How does a small helical binder grip a surface where greasy and charged side chains sit side by side? That was the problem on baseplate assembly protein W, from an unclassified Caudoviricetes phage. The site was mostly helical, with aromatic and aliphatic groups to cover and, among them, acids and amides that are costly to bury without partners.

Target sequence: MQYYVYSDINQSLKSNYVYDIDSIKQSIISILTTSKNTRLFLADFGSNLEDLLFEPMTEALAFQMYNEIVEAIYRWEPRVILDTSRSSVDPDYDNHIYRVYLVFEVVGLGDDRFEQVIGLSK

Starting binder, 69 residues: SRKEELMERLRSLAEEVAKTGDPEALEEAKRVYQQSLDLMPKITSEEQFNELIEAIDGAKRAIQEARSQ

Folding the sequences together gives this model.
């Protein structure tokens, strides 16, 4: 599985939190890009996204990927409260990339919103 | 837990929709999915939760029945 991390869209809003937020963003990437059963001590860690990337790209598959992402973040990154109304998985058929748009709050940091954009491809 | 059961039902719905390729089924599943996530924090009774689960299961059954015809 290949992945791309795009620049923060709202970087100016997050300068006071860069250190802790970068750690959380790295955790999210690890959760989404690690296939389950690949770690010795936490076999359930990660997501099933790699298997889905072998299927033909469709809107229905993007929806299934979105479901997997929401569940994986809920299970493995409890510091994050995902904004599911603003988050999405959008297929880019021309580039064969699923664009993952994550909008979230961080527990204990008030109601500030953070964004992460990740491209996923096989 | 209720959230785990909800997520399991929503995963099953998404899997069924992916098998169909039907655009109308996909749009209905998206509505049911987002409504479920919006309502879960607001549920205060087992009856309300069971109504939500039944709505998800009903959508899944409708997709399965359409595929078998």
């Amino acid at each position: 599985m290949q992945y791309y991390v795009y620049s923060d869209i709202n970087q100016s809003l997050k300068s006071n939190y860069v250190y802790d937020i970068d750690s959380i963003k790295q955790s999210i990437i690890s959760i989404l890009t690690t296939s389950k059963n690949t770690r010795l001590f936490l076999a359930d860690f990660g997501s099933n996204l790699e298997d889905l990337l072998f299927e033909p790209m469709t809107e229905a598959l993007a929806f299934q990927m979105y479901n997997e992402i929401v569940e994986a973040i809920y299970r493995w990154e409890p510091r994050v409260i995902l904004d599911t109304s603003r988050s999405s998985v959008d297929p880019d058929y021309d580039n064969h990339i699923y664009r993952v748009y994550l909008v979230f709050e961080v527990v204990g940091l008030g109601d500030d919103r953070f964004e992460q954009v990740i491209g996923l491809s096989k | 837990s209720r959230k785990e059961e909800l997520m399991e039902r929503l995963r099953s719905l998404a899997e069924e929709v992916a098998k169909t390729g039907d655009p109308e089924a996909l749009e209905e599943a998206k509505r049911v999915y987002q409504q479920s996530l919006d309502l879960m924090p607001k549920i205060t009774s087992e009856e309300q939760f069971n109504e939500l689960i039944e709505a998800i299961d009903g959508a899944k059954r409708a997709i399965q029945e359409a595929r078998s015809q």

All structures and effects described here were computed, and none was measured.

The binder's first helix ran along the target's Gln64, Asn67, Glu71 and Tyr74, with binder Arg11 forming salt bridges to Glu68 and Glu71. Its second helix covered the target's Phe63 and Tyr66 and reached a loop at Thr84. Each variant was made from the best design so far and judged against it.

The E15K variant matched the starting design in predicted binding. On the binder's first helix, Glu15 had only grazed the target's Gln64, whereas lysine rested against it. Binder Arg11 and Ala18 added packing, but the hydrogen bond from binder Gln34 to target Thr84 disappeared. The changes may have cancelled, and the mutation was not kept.

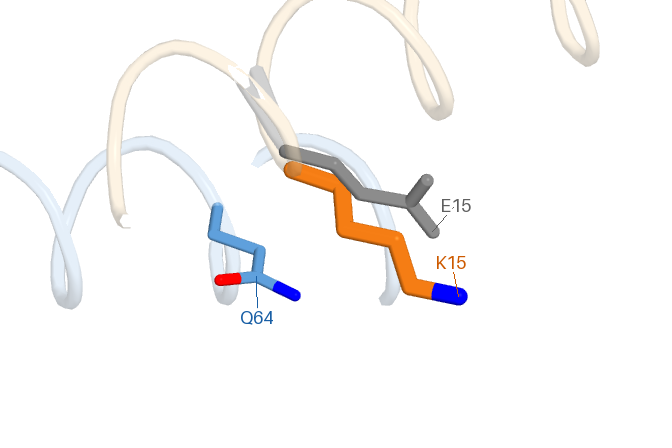
E15K beside target Gln64, with the old side chain in gray, the new one in orange and target residues in blue. Throughout, dashed lines are the polar contacts of just the one model drawn; the text goes by what most predictions agree on, which may be fewer bonds.

The computed effect of E15L on binding was a reduction. No reliable docked arrangement emerged, so there were no new contacts to read. Since either charge was tolerated here, this spot near the target's Gln64 probably suited a flexible, polar side chain better than a branched hydrocarbon.

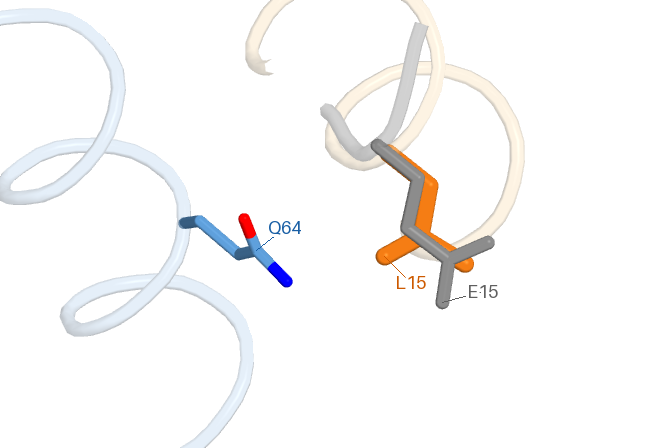
E15L next to target Gln64.

M7R sharply weakened predicted binding. Met7, on the binder's first helix, had lain against the target's Glu71, so arginine might have seemed a natural partner, yet the complex could not be modelled with confidence. The target's Val70 and Tyr74 were also nearby, and a charged group may have been hard to accommodate among them.

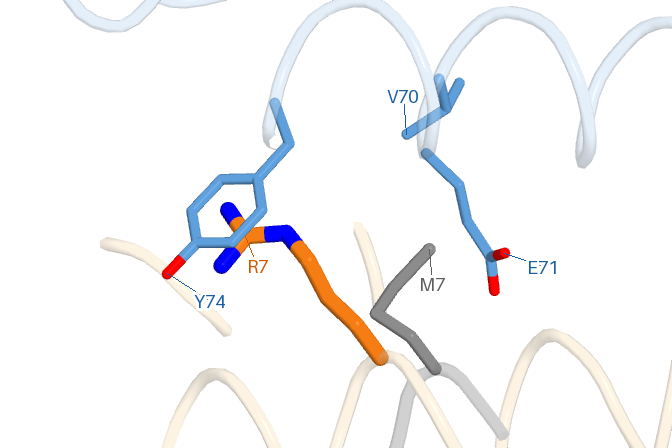
M7R with target Val70, Glu71 and Tyr74.

For A29Y, binding was expected to fall steeply. Ala29, on the binder's second helix, had touched the target's Phe63, and the tyrosine variant found no convincing placement. A large ring probably did not fit where a methyl group had been.

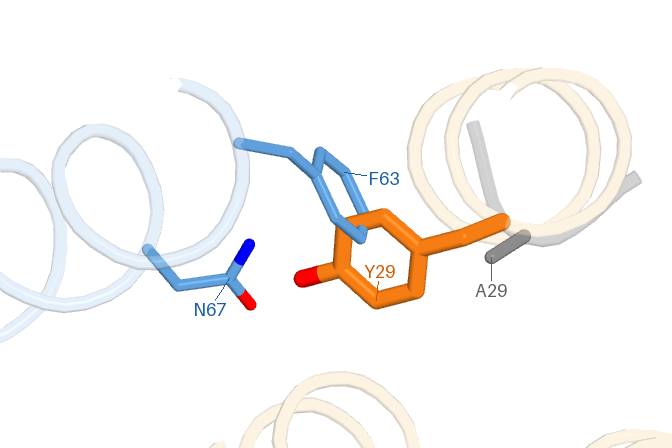
A29Y overlaid on the earlier design's pose, near target Phe63 and Asn67.

Introducing M7L greatly improved predicted binding. Where methionine had contacted only the target's Glu71, leucine reached Val70 and Tyr74 as well. This suggested a hydrophobic niche that favored a compact, branched side chain over methionine or charged arginine.

The surrounding contacts shifted too. Binder Ser1 gained a hydrogen bond to target Tyr74 and binder Glu4 a salt bridge to target Arg75, while binder Arg11 settled against target Asn67 and away from the like charge of target Lys36. Binder Ala29 lost its contact with Phe63, and Gln34 its hydrogen bond to Thr84. M7L was carried forward in the new best design so far.

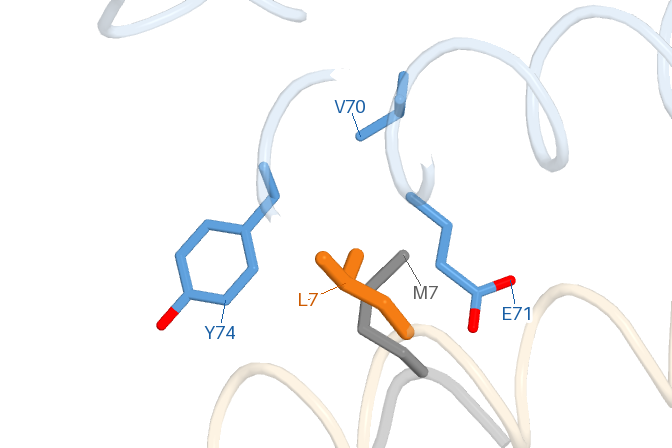
M7L with target Val70, Glu71 and Tyr74.

On this background, E15K performed about as well in the predictions as the best design so far. Glutamate now lay against the target's Gln64 and lysine did the same, with binder Ala18 adding a contact there. Charge again seemed to matter little, and Glu15 stayed.

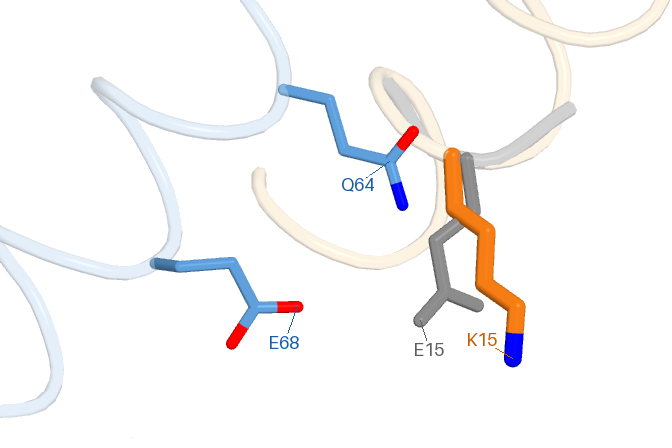
E15K near target Gln64 and Glu68.

The modelled effect of L26V was a large loss of binding. Leu26, on the binder's second helix, had spanned the target's Glu59, Ala60 and Phe63, and with valine no dependable complex was obtained. Valine is shorter and less comfortable in a helix, so it may have failed to cover that patch.

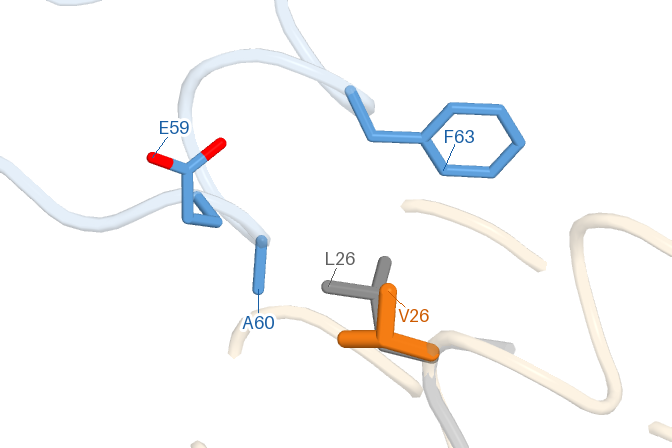
L26V superimposed on the earlier design's pose, with target Glu59, Ala60 and Phe63.

L10Q severely weakened predicted binding and left the docking uncertain. Leu10, on the binder's first helix, had hardly touched the target's Asn67, so direct contacts did not explain the loss. It may have supported the binder's own hydrophobic core, a poor place for an amide.

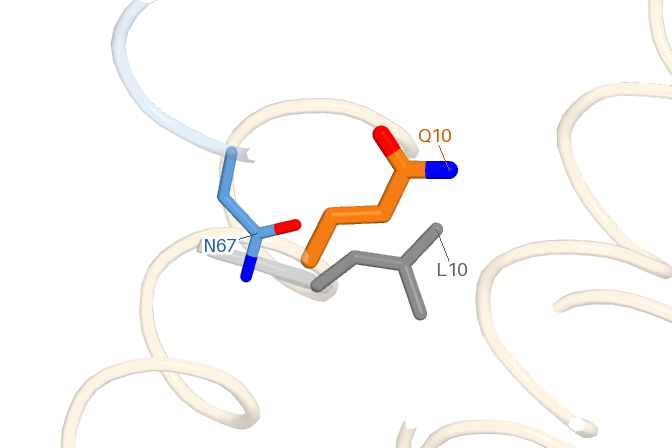
L10Q beside target Asn67.

With L10M, binding was expected to fall. Methionine, like leucine, only brushed the target's Asn67. Binder Ala29 regained target Phe63, but Arg11 lost its packing on Asn67 and Glu15 on Gln64. A hydrophobic residue of similar size apparently preserved the complex while seating the first helix less well.

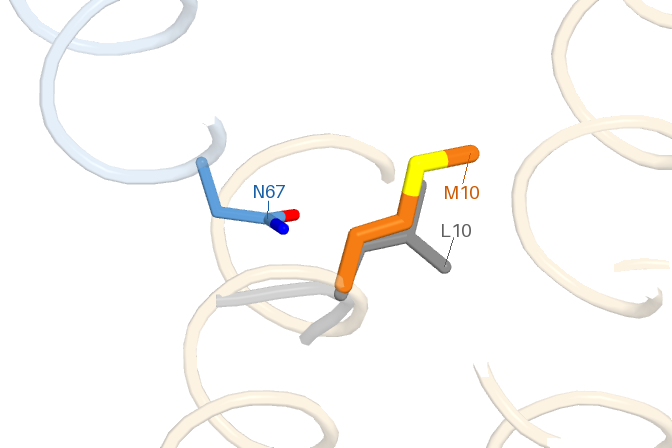
L10M beside target Asn67.

L10V badly impaired computed binding, with no trustworthy placement near the target's Asn67 or elsewhere. Taken with glutamine and methionine, this suggested that binder position 10 needed leucine's size and shape as well as its hydrophobicity.

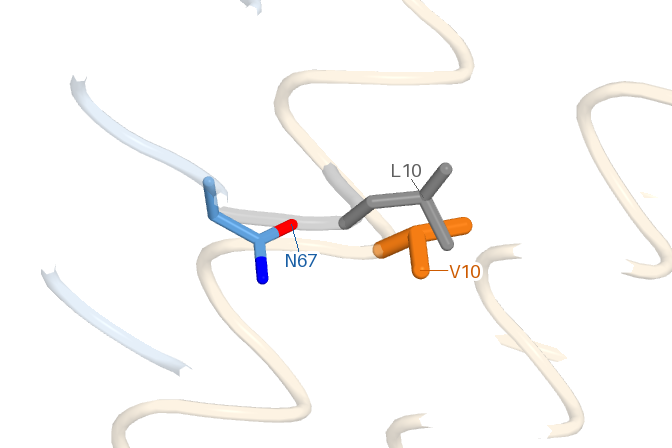
L10V mapped onto the earlier design's pose, near target Asn67.

E15L, now combined with Leu7, fell far below the best design so far in predicted binding. Glutamate had rested on the target's Gln64, while leucine once more gave no credible complex. That reinforced the apparent preference for a polar side chain here.

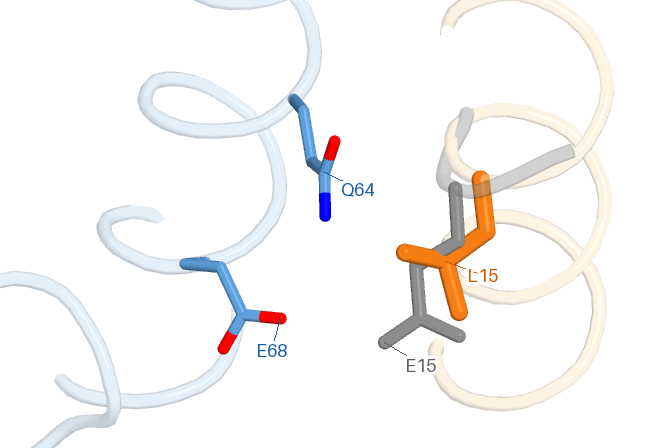
E15L near target Gln64 and Glu68.

The predicted effect of Y33R on binding was a large reduction. Tyr33, on the binder's second helix, had packed against the target's Phe63, Tyr66 and Asn67, and arginine kept only the first two. Binder Ala29 regained Phe63, but the salt bridge from binder Glu4 to target Arg75 was lost. Arginine can stack on aromatic rings, but here it was probably a poor substitute for a broad, uncharged face.

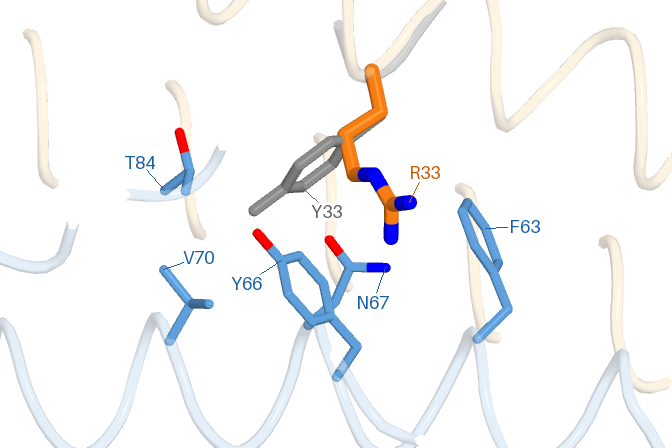
Y33R among target Phe63, Tyr66, Asn67, Val70 and Thr84.

L37A greatly weakened modelled binding. Leu37, further along the binder's second helix, had leaned on Thr84 in the target's loop, and the alanine variant could not be placed reliably. Removing that bulk may have cost support at the loop or within the binder itself.

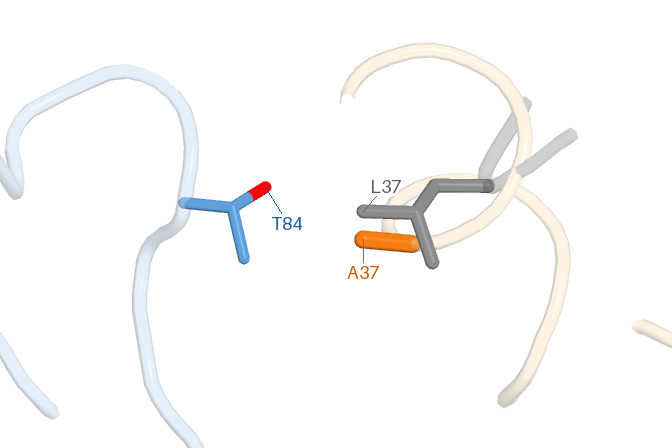
L37A next to target Thr84.

For A14Q, the prediction was a steep fall in binding. Ala14, on the binder's first helix, had nestled against the target's Phe63, Gln64 and Asn67, and glutamine yielded no well-defined complex. The helices likely approached too closely for a longer side chain, even one able to hydrogen-bond with those amides.

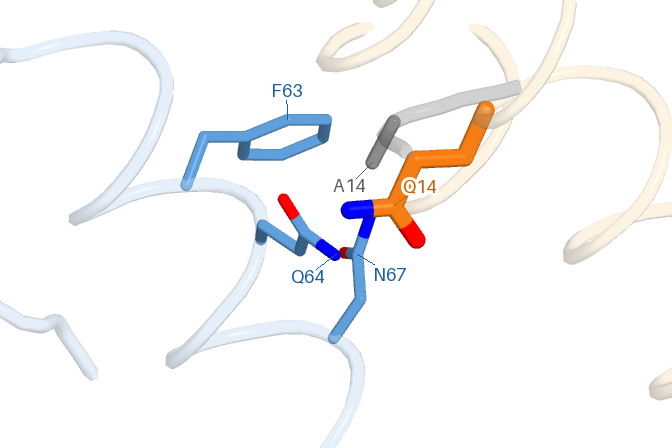
A14Q with target Phe63, Gln64 and Asn67.

Y33F improved predicted binding. Phenylalanine kept tyrosine's contacts with the target's Phe63, Tyr66 and Asn67 and added Val70. Binder Gln34 recovered its hydrogen bond to target Thr84 and touched Ser85, although Arg11 lost packing on Asn67 and Ala14 on Gln64. Dropping the hydroxyl plausibly let the ring settle into a nonpolar patch, which also fitted the arginine result. Phe33 joined Leu7 in the best design so far.

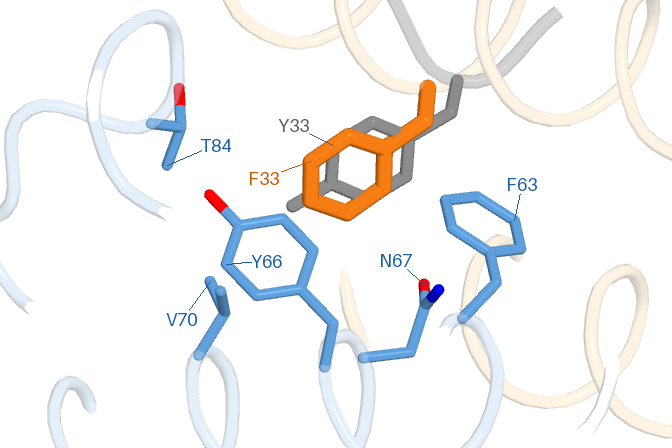
Y33F among target Phe63, Tyr66, Asn67, Val70 and Thr84.

The variant combining E8D, E15K and L37I outperformed the best design so far in predicted binding. On the binder's first helix, Asp8 remained near the like charge of target Glu71, as Glu8 had been, and Lys15 retained the contact with Gln64. On the second, Ile37 only skimmed target Thr84, where leucine had packed. Binder Arg11 regained Asn67 but lost its salt bridge to Glu71.

These contacts did not explain the gain, and no single mutation could be credited, since E15K alone had been neutral on earlier backgrounds and the others were never isolated. All three were carried forward.

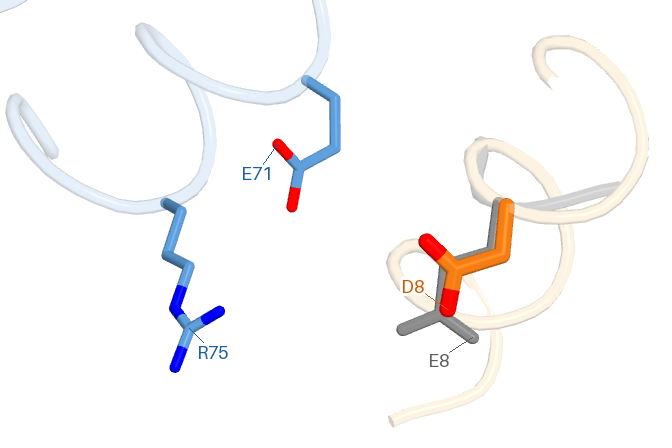
E8D near target Glu71 and Arg75.

The computed effect of L26K was a large drop in binding. Leucine had covered the target's Glu59, Ala60 and Phe63, and lysine gave no confident model despite the nearby acid. Together with valine, this suggested that the binder needed a full-length hydrophobic side chain here more than a complementary charge.

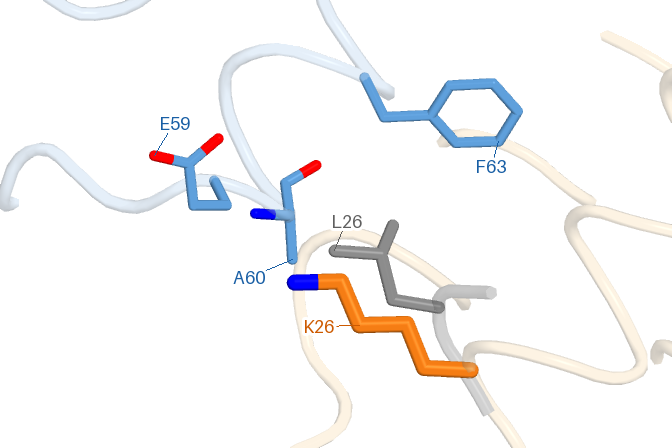
L26K laid over the earlier design's pose, with target Glu59, Ala60 and Phe63.

F33Y weakened predicted binding. Restoring the hydroxyl cost the ring its contacts with the target's Val70 and Thr84, and binder Gln34 let go of Thr84 and Ser85. Binder Ala18 gained target Gln64, evidently too little to compensate. The reversal supported the earlier reading, and Phe33 stayed.

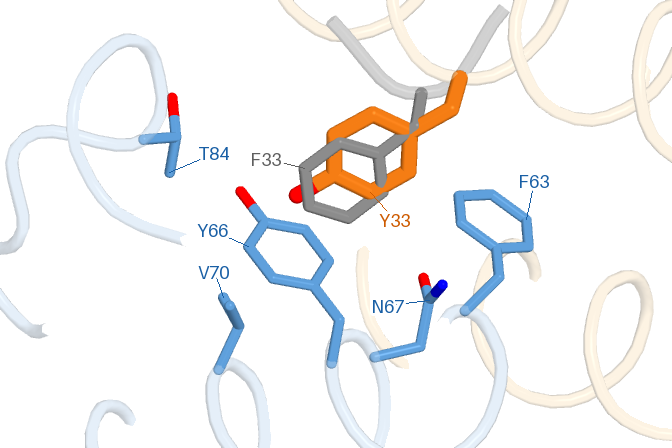
F33Y among target Phe63, Tyr66, Asn67, Val70 and Thr84.

The best design overall carried M7L, E8D, E15K, Y33F and L37I. It was predicted to bind far better than the start, with a confidently modelled interface.

Final sequence: SRKEELLDRLRSLAKEVAKTGDPEALEEAKRVFQQSIDLMPKITSEEQFNELIEAIDGAKRAIQEARSQ

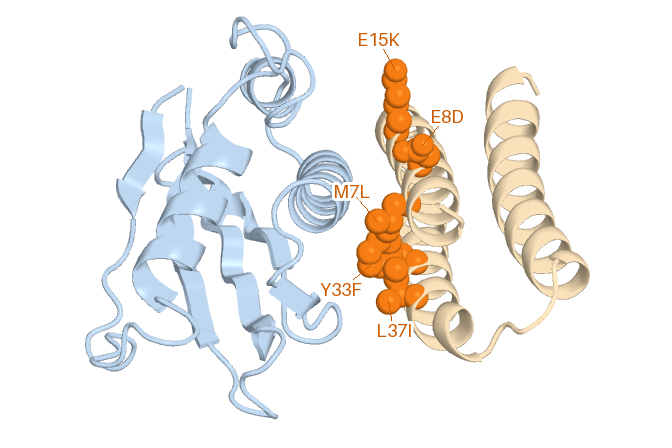
The whole final complex, with the target in pale blue, the binder in pale orange and the side chains that differ from the start as orange spheres.

For this target, the predictions favored well-fitted hydrophobic side chains at three binder positions: Leu7 by the target's Glu71 and Tyr74, Leu26 over Glu59, Ala60 and Phe63, and Phe33 across Phe63, Tyr66, Asn67, Val70 and Thr84. They also favored small residues at 14 and 29, leucine at 10, more bulk than alanine at 37, and a polar residue of either charge at 15. Binder Arg11 paired with target Glu68 and binder Gln34 with target Thr84 in the final model, though neither was tested by mutation.

The changes to avoid, by these predictions, were positive charge at 7, 26 or 33, a hydroxyl on the ring at 33, leucine at 15, enlarging 14 or 29, and trimming 10, 26 or 37. Even next to the target's acids, nonpolar fit appeared to count for more than adding an opposite charge.